# Reading the interface between a minibinder and a PE domain protein

The target is a PE domain-containing protein from Streptosporangiaceae, possibly one domain of it. Its helical binding site has a hydrophobic middle bordered by charged and polar side chains.

Target sequence: MSTDGYSVGWQSLRRESAVYRERHEHMAEVERELRQAFDRDRATLGNDMYGAAMAKGLPAIEQGIFTAAAAYLAELEATFGGLDTNAGTYERAEQPPGTEP

The starting minibinder has 91 residues and meets this site with two helices.

Starting sequence: DDDDDDDEEEEERLKALEKRIDRLKRNEGNLYDLRYHFGELIELFKKLSPKKRKRWERIDKLLEIIIDDIDDTIEEEKIPLRRFIAEIDED

Backbone model:
């Protein structure tokens, strides 16, 4: 089992990519819950002065939040995608029939 | 005696990583600001109903989770910048 001490760069990259993929999935769930919370709570605004002020200020804040969340999800996806690509490159370089360029 | 091409490629990769970290930092800062403004709007509501306040507080907790994850990613990508990019053989 000494090859695990050599967890050649591609196996470590695969493990790290899987971590980022899982974080991406978790953040996507958080974004979904956030959308549902905004939609549900917006429906509870009244037509009084306080409800009207909230309804006026909330859309820009909400749009900004989801723009930022989408940008972060894209960054996480780019991270695990890059790690997978690099791992694949190193893995192919180790393929038999025993000649590496 | 001119191996500068390899150094130039590494410099470009480091620049790209720095730009990504800058994007992450700007995104985190924007979320911080939006969360703050959201909190100010919630102050208008806290006298209406404790129940409504608690639901809006859930939104604040979800934002904190995202912000914390961004911060973790920023710190992870700073350390070690060159190690991840330099899976490439050092010259």
């Amino acid at each position: 089992m000494s090859t695990d001490g050599y967890s050649v760069g591609w196996q470590s990259l695969r493990r790290e990519s899987a971590v980022y993929r899982e974080r991406h999935e978790h953040m996507a769930e958080v974004e979904r819950e956030l959308r549902q919370a905004f939609d549900r709570d917006r429906a509870t605004l009244g037509n009084d002065m306080y409800g009207a002020a909230m309804a006026k200020g909330l859309p820009a804040i909400e749009q900004g939040i989801f723009t930022a969340a989408a940008a972060y999800l894209a960054e996480l996806e780019a991270t695990f995608g890059g790690l997978d690509t690099n791992a694949g490159t190193y893995e192919r370089a180790e393929q038999p029939p025993g000649t590496e360029p | 005696d001119d191996d500068d091409d390899d150094d130039e490629e590494e410099e470009e990769r480091l620049k790209a990583l720095e730009k990504r970290i800058d994007r992450l930092k700007r995104n985190e800062g924007n979320l911080y600001d939006l969360r703050y403004h959201f909190g100010e709007l919630i102050e208008l509501f806290k006298k209406l109903s404790p129940k409504k306040r608690k639901r809006w507080e859930r939104i604040d907790k979800l934002l904190e989770i995202i912000i914390d994850d961004i911060d973790d990613t920023i710190e992870e990508e700073k350390i070690p910048l060159r190690r991840f990019i330099a899976e490439i053989d050092e010259d």

Every structure and binding verdict here is computed, not measured. Each design modifies the best design so far, and replacements carry forward only where stated. Residues belong to the binder unless introduced as the target's.

## Contacts along both helices

Design 1 is p.Leu24Ala/p.Leu62Tyr/p.Glu87Leu. Leu24, in helix 1, rests against target Tyr72 and Glu75; in helix 2, Leu62 meets target Val30, Glu33 and Leu34, while Glu87 has no steady partner. Introduced into this binder, the trio is a large predicted setback. The pose shifts, Ala24 loses contact, and Tyr62 hydrogen-bonds to target Glu33. Alanine may be too short to brace helix 1.

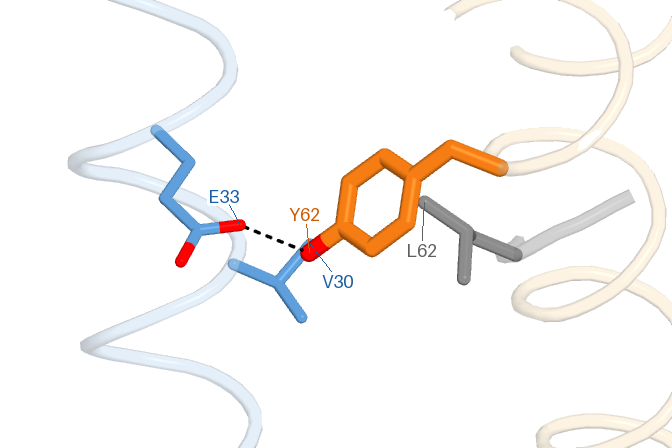
Replacement p.Leu62Tyr (old side chain gray, new orange) with target Val30 and Glu33 (blue), the old binder overlaid on the new pose. Here and below, any dashes link polar atoms that lie close in one sampled model; some don't hold up in repeat predictions, and the text doesn't count them.

Design 2 is p.Phe45Met/p.Ile59Lys/p.Thr73Glu. Phe45, in helix 1, touches target Leu45, Tyr50 and Met54. In helix 2, Ile59 meets target Leu34, Ala37 and Phe38, and Thr73 hydrogen-bonds to target Arg23 and Tyr72. Computed scoring places it about level with the best design so far. Met45 keeps only target Met54, while Lys59 and Glu73 form salt bridges with target Asp41 and Arg23, respectively. Gains and losses may cancel.

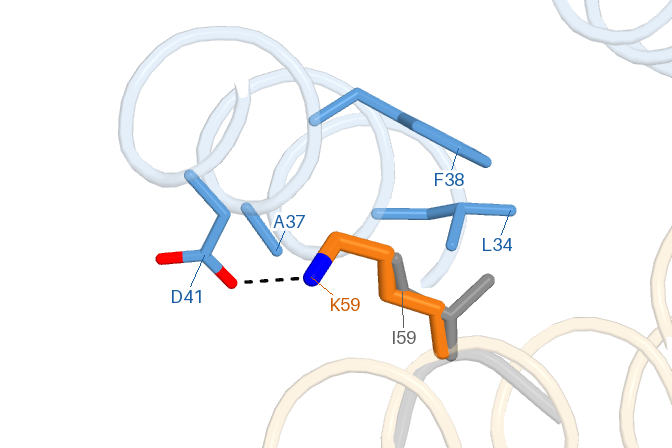
Replacement p.Ile59Lys with target Leu34, Ala37, Phe38 and Asp41.

Design 3, p.Arg20Met/p.Ile70Val/p.Glu87Arg, alters Arg20's salt bridge to target Glu75, Ile70's contact with target Tyr72, and the free Glu87. Following these replacements, the complex shows greatly impaired predicted binding. In a shifted pose, Met20 touches target Thr79 and Val70 only grazes target Tyr72. Either weakened anchor could be responsible.

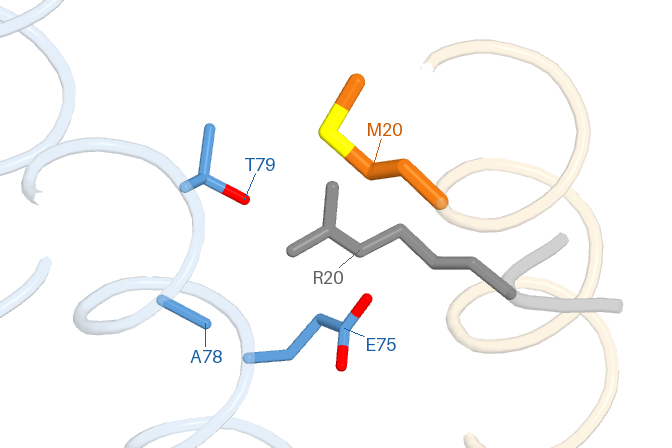
Replacement p.Arg20Met with target Glu75, Ala78 and Thr79.

Design 4 is p.Arg55His/p.Trp56Phe/p.Ile65Glu. Arg55 pairs with target Asp41 near the like-charged target Arg40; Trp56 spans target Phe38, Asp41, Leu45, Met54 and Leu58; Ile65 skims the surface. In this binder, the change is predicted to be neutral. Both new rings touch target Asp41, and Phe56 meets target Tyr50 and Met54, suggesting that a smaller aromatic suffices.

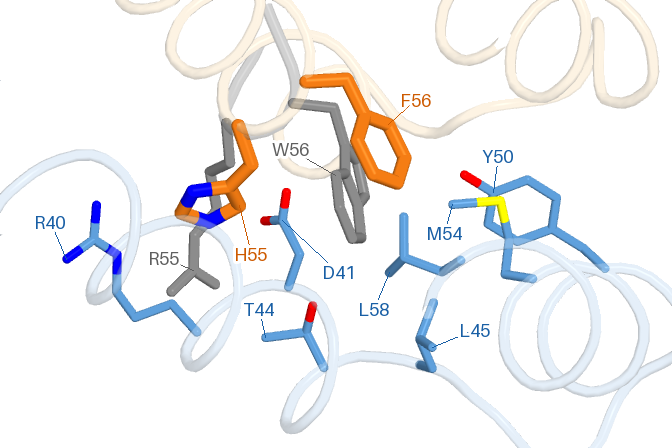
Replacements p.Arg55His/p.Trp56Phe with target Asp41, Tyr50 and Met54.

Design 5, p.Arg20Gly/p.Arg58Val/p.Ile65Tyr, alters the bridge to target Glu75 and faint contacts around target Glu33 and His26. Modelling places it far below the best design so far. Tyr65 hydrogen-bonds to target His26, but the binder shifts and Gly20 holds nothing. Flexible glycine may also loosen helix 1.

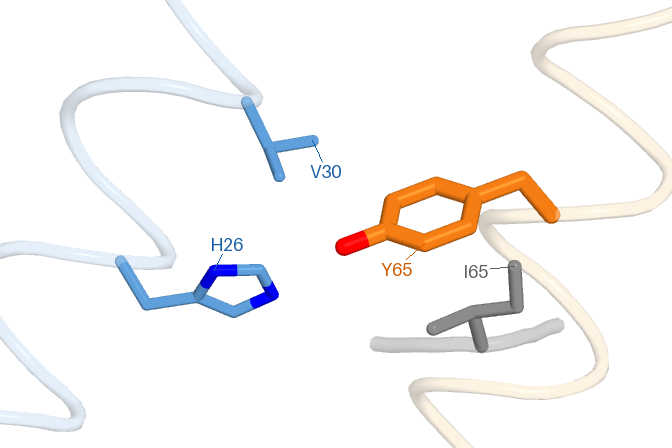
Replacement p.Ile65Tyr with target His26 and Val30, the old binder overlaid.

## The hydrophobic middle and its rim

Design 6 is p.Leu41Ile/p.Arg55Trp/p.Ile59Leu. Leu41 lies against target Met54, Gly57 and Ile61, Arg55 against target Asp41, and Ile59 beside target Phe38. Following the change, predicted binding falls sharply. Trp55 reaches target Leu45, but Ile41 merely brushes target Ile61, and nearby packing disappears. Isoleucine's branching near the backbone may fit poorly here.

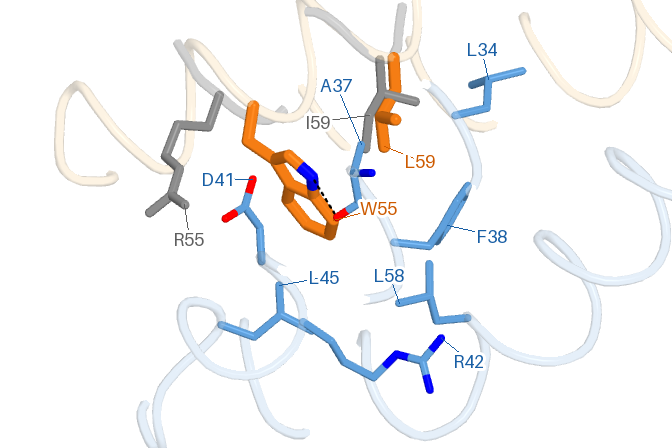
Replacements p.Arg55Trp/p.Ile59Leu with target Ala37, Phe38, Asp41 and Leu45.

Design 7 is p.Leu34Thr/p.Phe45Leu/p.Arg55Thr. Leu34 covers target Ile61, Gly64 and Ile65, Phe45 the patch around target Met54, and Arg55 target Asp41. Introduced together, these are a predicted setback. Thr55 still touches target Asp41, but neither Thr34 nor Leu45 holds a contact, so lost packing is a plausible cause.

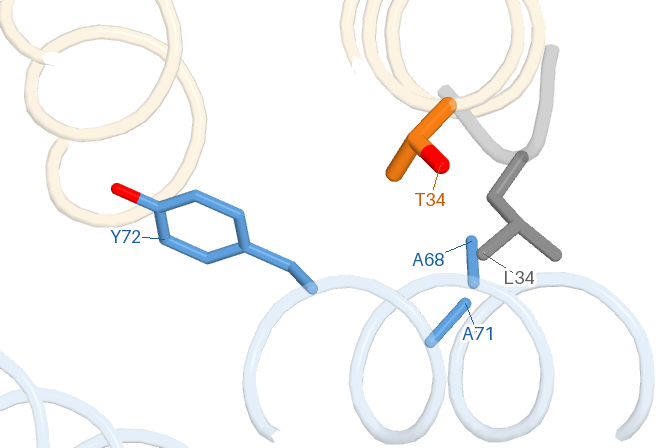
Replacement p.Leu34Thr with target Ala68, Ala71 and Tyr72, the old binder overlaid.

Design 8 is p.Lys52Gly/p.Leu63Ile/p.Phe84Val. Lys52 hydrogen-bonds to target Thr44's backbone, Leu63 touches target Ile65, and Phe84 lacks a partner. Prediction puts it roughly level with the best design so far. Gly52 loses its contact and Ile63 adds target Leu34, so that hydrogen bond appears dispensable.

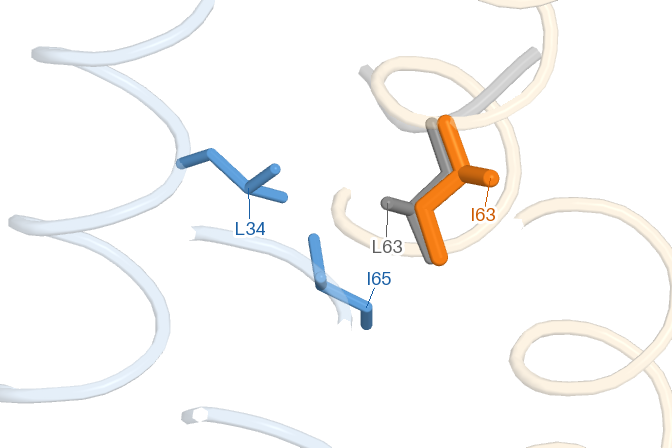
Replacement p.Leu63Ile with target Leu34 and Ile65.

Design 9 is p.Asn30His/p.Leu31Phe/p.Ile88Met. Of the old residues, only Leu31 makes steady contact, with target Ile65 and Ala68. Afterwards, the complex shows essentially unchanged predicted binding. Phe31 settles on target Ala68 and Ala69, whose small side chains probably leave room for a ring.

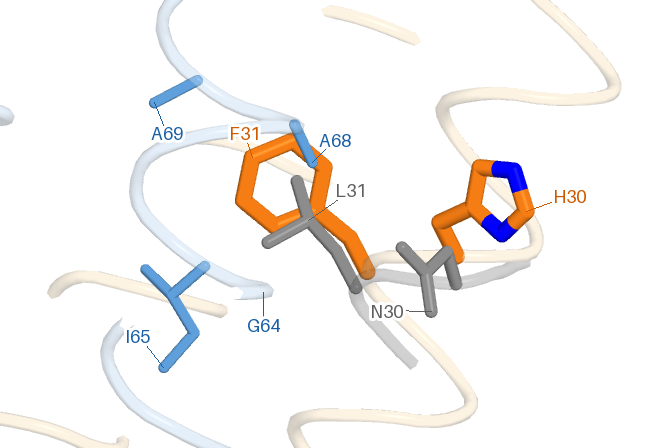
Replacements p.Asn30His/p.Leu31Phe with target Gly64, Ile65, Ala68 and Ala69.

Design 10, p.Arg23Glu/p.Leu48Met/p.Arg55Leu, replaces the partners of target Glu75, Tyr50 and Asp41, respectively. In this binder, the combination is neutral for predicted binding. Both salt bridges vanish, Glu23 faces a like charge, and Met48 disengages. The contacts do not explain this tolerance.

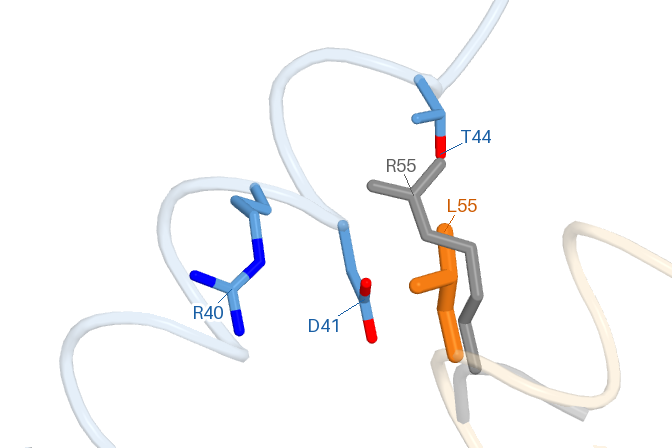
Replacement p.Arg55Leu with target Arg40, Asp41 and Thr44.

Design 11 is p.Ile42Thr/p.Trp56Asn/p.Glu87Ala. Ile42 grazes target Met54, Trp56 fills the surrounding patch, and Glu87 is free. Computed scoring places it far below the best design so far. Asn56 scarcely reaches target Asp41 and Leu45, and the pose shifts. A small amide probably cannot replace an aromatic surface.

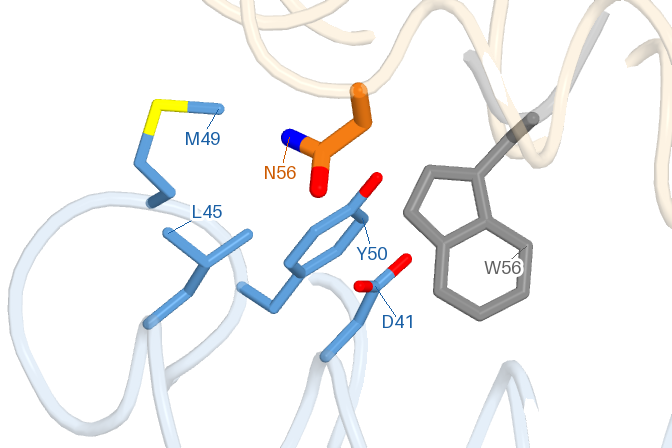
Replacement p.Trp56Asn with target Asp41, Leu45, Met49 and Tyr50, the old binder overlaid.

Design 12, p.Arg20Phe/p.Phe45Met/p.Arg55Phe, alters bridges to target Glu75 and Asp41 and packing around target Met54. Following it, predicted binding is impaired. Phe55 finds target Phe38 and Leu45, but Phe20 has no partner and the binder moves. Since Met45 and other residues at 55 are tolerated elsewhere, suspicion falls on position 20.

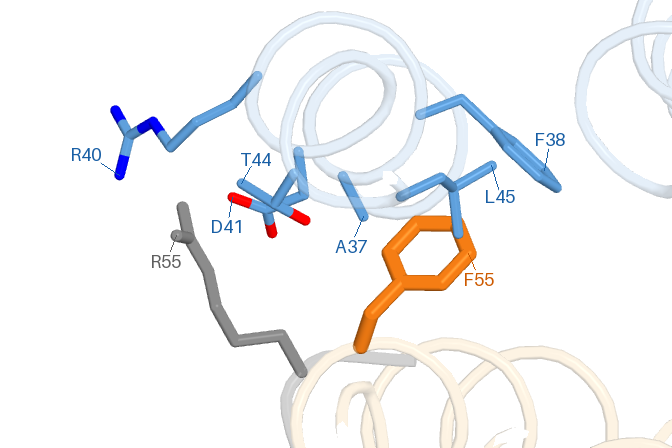
Replacement p.Arg55Phe with target Phe38, Asp41 and Leu45.

## Around target Arg23 and Tyr72

Design 13 is p.Leu62Ile/p.Ile70Leu/p.Thr73Trp. Leu62 packs around target Val30, Ile70 touches target Tyr72, and Thr73 hydrogen-bonds to target Arg23 and Tyr72. Introduced here, the set is a predicted setback. The pose shifts, Ile62 leaves target Val30, Leu70 disengages, and Trp73 packs without those hydrogen bonds. Any of these losses might contribute.

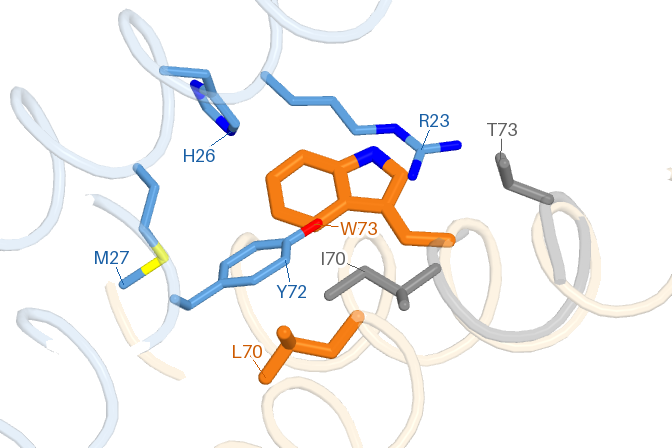
Replacements p.Ile70Leu/p.Thr73Trp with target Arg23, His26 and Tyr72, the old binder overlaid.

Design 14 is p.Phe45Met/p.Thr73Glu/p.Pro80Lys. Phe45 packs around target Met54, Thr73 bonds to target Arg23 and Tyr72, and Pro80 has no partner. Modelling places it above the best design so far, and all three replacements carry forward. Glu73 forms a salt bridge with target Arg23, Lys80 forms one with target Glu16, and both hydrogen-bond to target Tyr20. Design 2 shared Met45 and Glu73 without a gain, suggesting that Lys80 helps, though it is never tested alone.

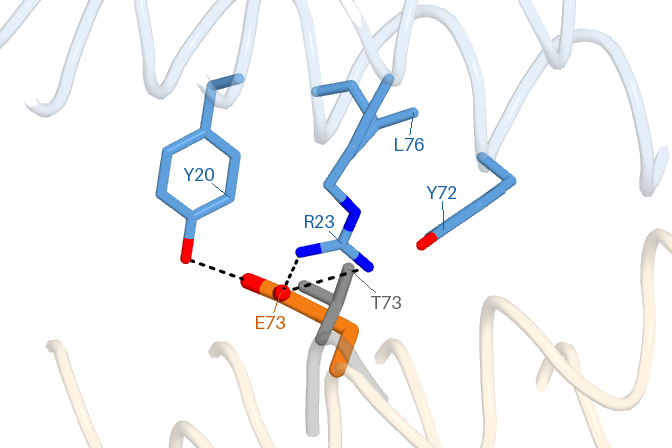
Replacement p.Thr73Glu with target Tyr20, Arg23, Tyr72 and Leu76.

Design 15 is p.Leu24Val/p.Leu41Ile/p.Asp69Pro. Leu24 touches target Tyr72 and Glu75, Leu41 the hydrophobic middle, and Asp69 bonds to target Arg23 and Tyr72. Following these replacements, the complex shows weaker predicted binding. The pose shifts, with Ile41 on target Phe38 and Ile61 but Val24 and Pro69 hardly engaged. Proline removes the charge and probably distorts helix 2.

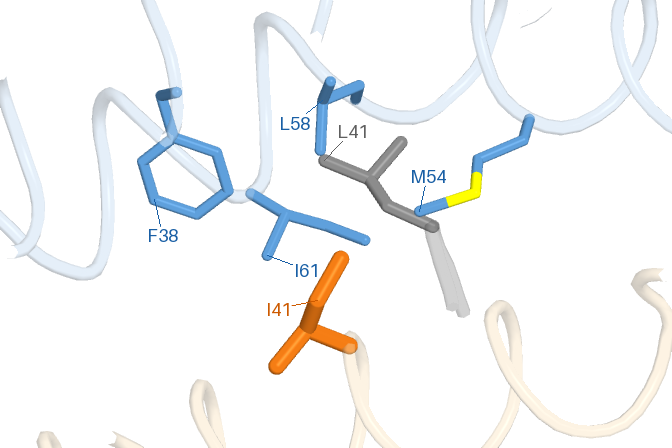
Replacement p.Leu41Ile with target Phe38, Met54, Leu58 and Ile61, the old binder overlaid.

Design 16 is p.Arg23Tyr/p.Leu44Met/p.Glu76His. Binder Arg23 pairs with target Glu75, Leu44 skims target Tyr50 and Ala53, and Glu76 pairs with target Arg23. In this binder, the change is predicted to be neutral. Tyr23 leans on target Glu75, and His76 loses the bridge. Asp69 and Glu73 may already satisfy target Arg23.

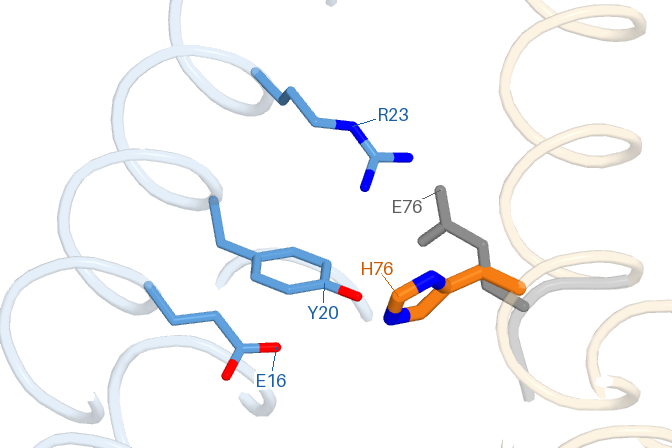
Replacement p.Glu76His with target Glu16, Tyr20 and Arg23.

## The central face and its flanks

Design 17 is p.Leu34Asn/p.Trp56Phe/p.Leu63Ile. Both leucines touch target Ile65, and Trp56 covers the patch around target Met54. Prediction places it about level with the best design so far. Phe56 retains part of that patch and Ile63 adds target Leu34. Asn34, unlike the earlier threonine, keeps leucine's contacts, perhaps through its similar shape.

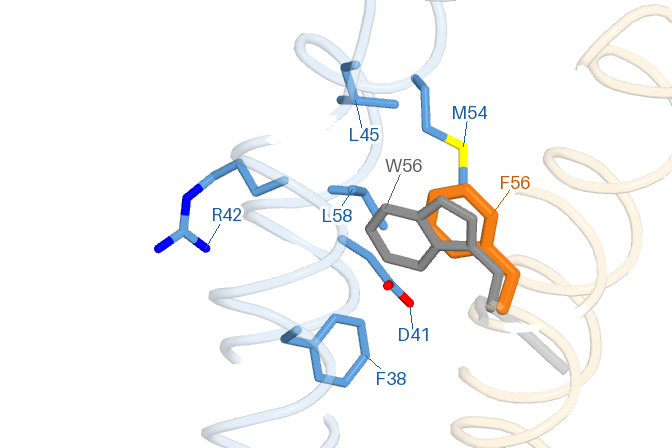
Replacement p.Trp56Phe with target Asp41, Leu45 and Met54.

Design 18, p.His37Ile/p.Ile65Tyr/p.Ile70Tyr, replaces residues touching target Ile61, Val30 and Tyr72, respectively. Afterwards, predicted binding is greatly impaired. Ile37 and Tyr70 keep their partners and Tyr65 meets target Met27, but Arg20 and Asn27 release target Glu75 and Ala68. The bulkier tyrosines may disturb the fit.

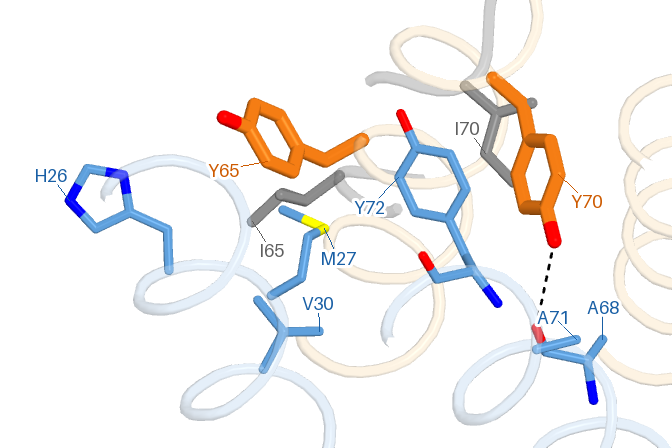
Replacements p.Ile65Tyr/p.Ile70Tyr with target Met27, Val30, Ala68 and Tyr72.

Design 19 is p.Trp56Tyr/p.Ile59Lys/p.Glu77Leu. Trp56 and Ile59 both pack around target Phe38, while Glu77 grazes target Tyr20. Introduced into this binder, the trio is a predicted improvement and is kept. Tyr56 touches target Asp41, Met54 and Leu58, and Leu77 is free. Lys59 preserves isoleucine's packing, and both it and Arg55 gain bridges to target Asp41. That pairing may help, although Lys59 also appeared in the neutral design 2.

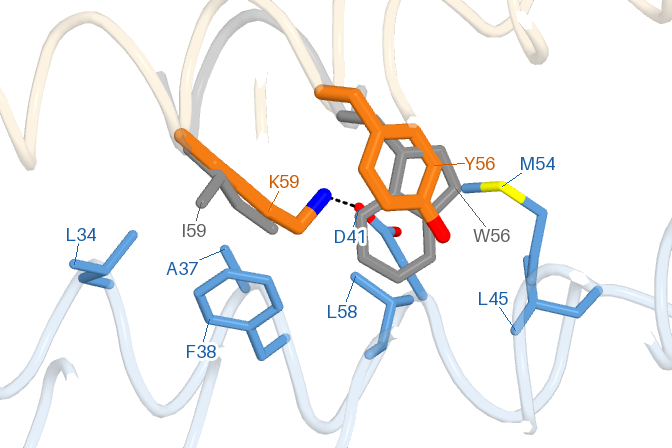
Replacements p.Trp56Tyr/p.Ile59Lys with target Phe38, Asp41, Met54 and Leu58.

## What this target wants

The best predicted binder overall is design 19, carrying p.Phe45Met/p.Trp56Tyr/p.Ile59Lys/p.Thr73Glu/p.Glu77Leu/p.Pro80Lys, and its interface is modelled with confidence.

Final sequence: DDDDDDDEEEEERLKALEKRIDRLKRNEGNLYDLRYHFGELIELMKKLSPKKRKRYERKDKLLEIIIDDIDDEIEELKIKLRRFIAEIDED

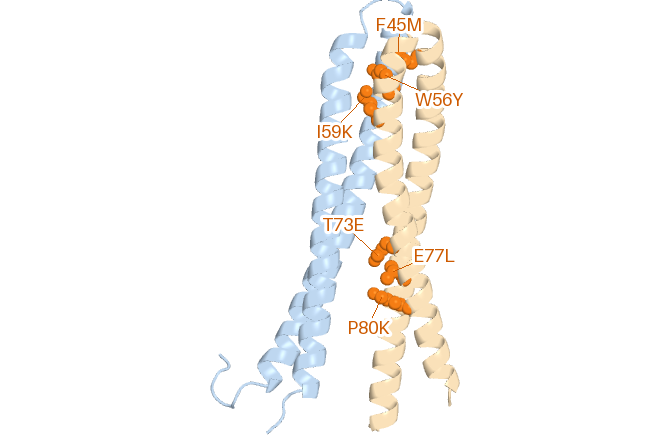
The final complex, target pale blue and binder pale orange, with side chains changed from the start as orange spheres.

The predictions favor close hydrophobic packing flanked by complementary charges, though grouped replacements make each preference an inference. Leu24, Phe38, Leu41, Leu62 and Ile70 supply packing, along with an aromatic ring at 56 and phenylalanine or methionine at 45. Lysine at 59 can both pack and reach target Asp41. Acidic residues at 69 and 73 suit target Arg23 and its neighboring tyrosines, while lysine at 80 suits target Glu16. Arg20 seems worth keeping, although it ends up bonded to target Thr79 instead of target Glu75. Binder positions 23, 52, 55 and 76 are more forgiving.

The predictions argue against shortening Leu24, placing isoleucine at 41, a small polar residue at 56 or proline at 69, putting tyrosine at 65, and replacing Ile70, even with a close relative.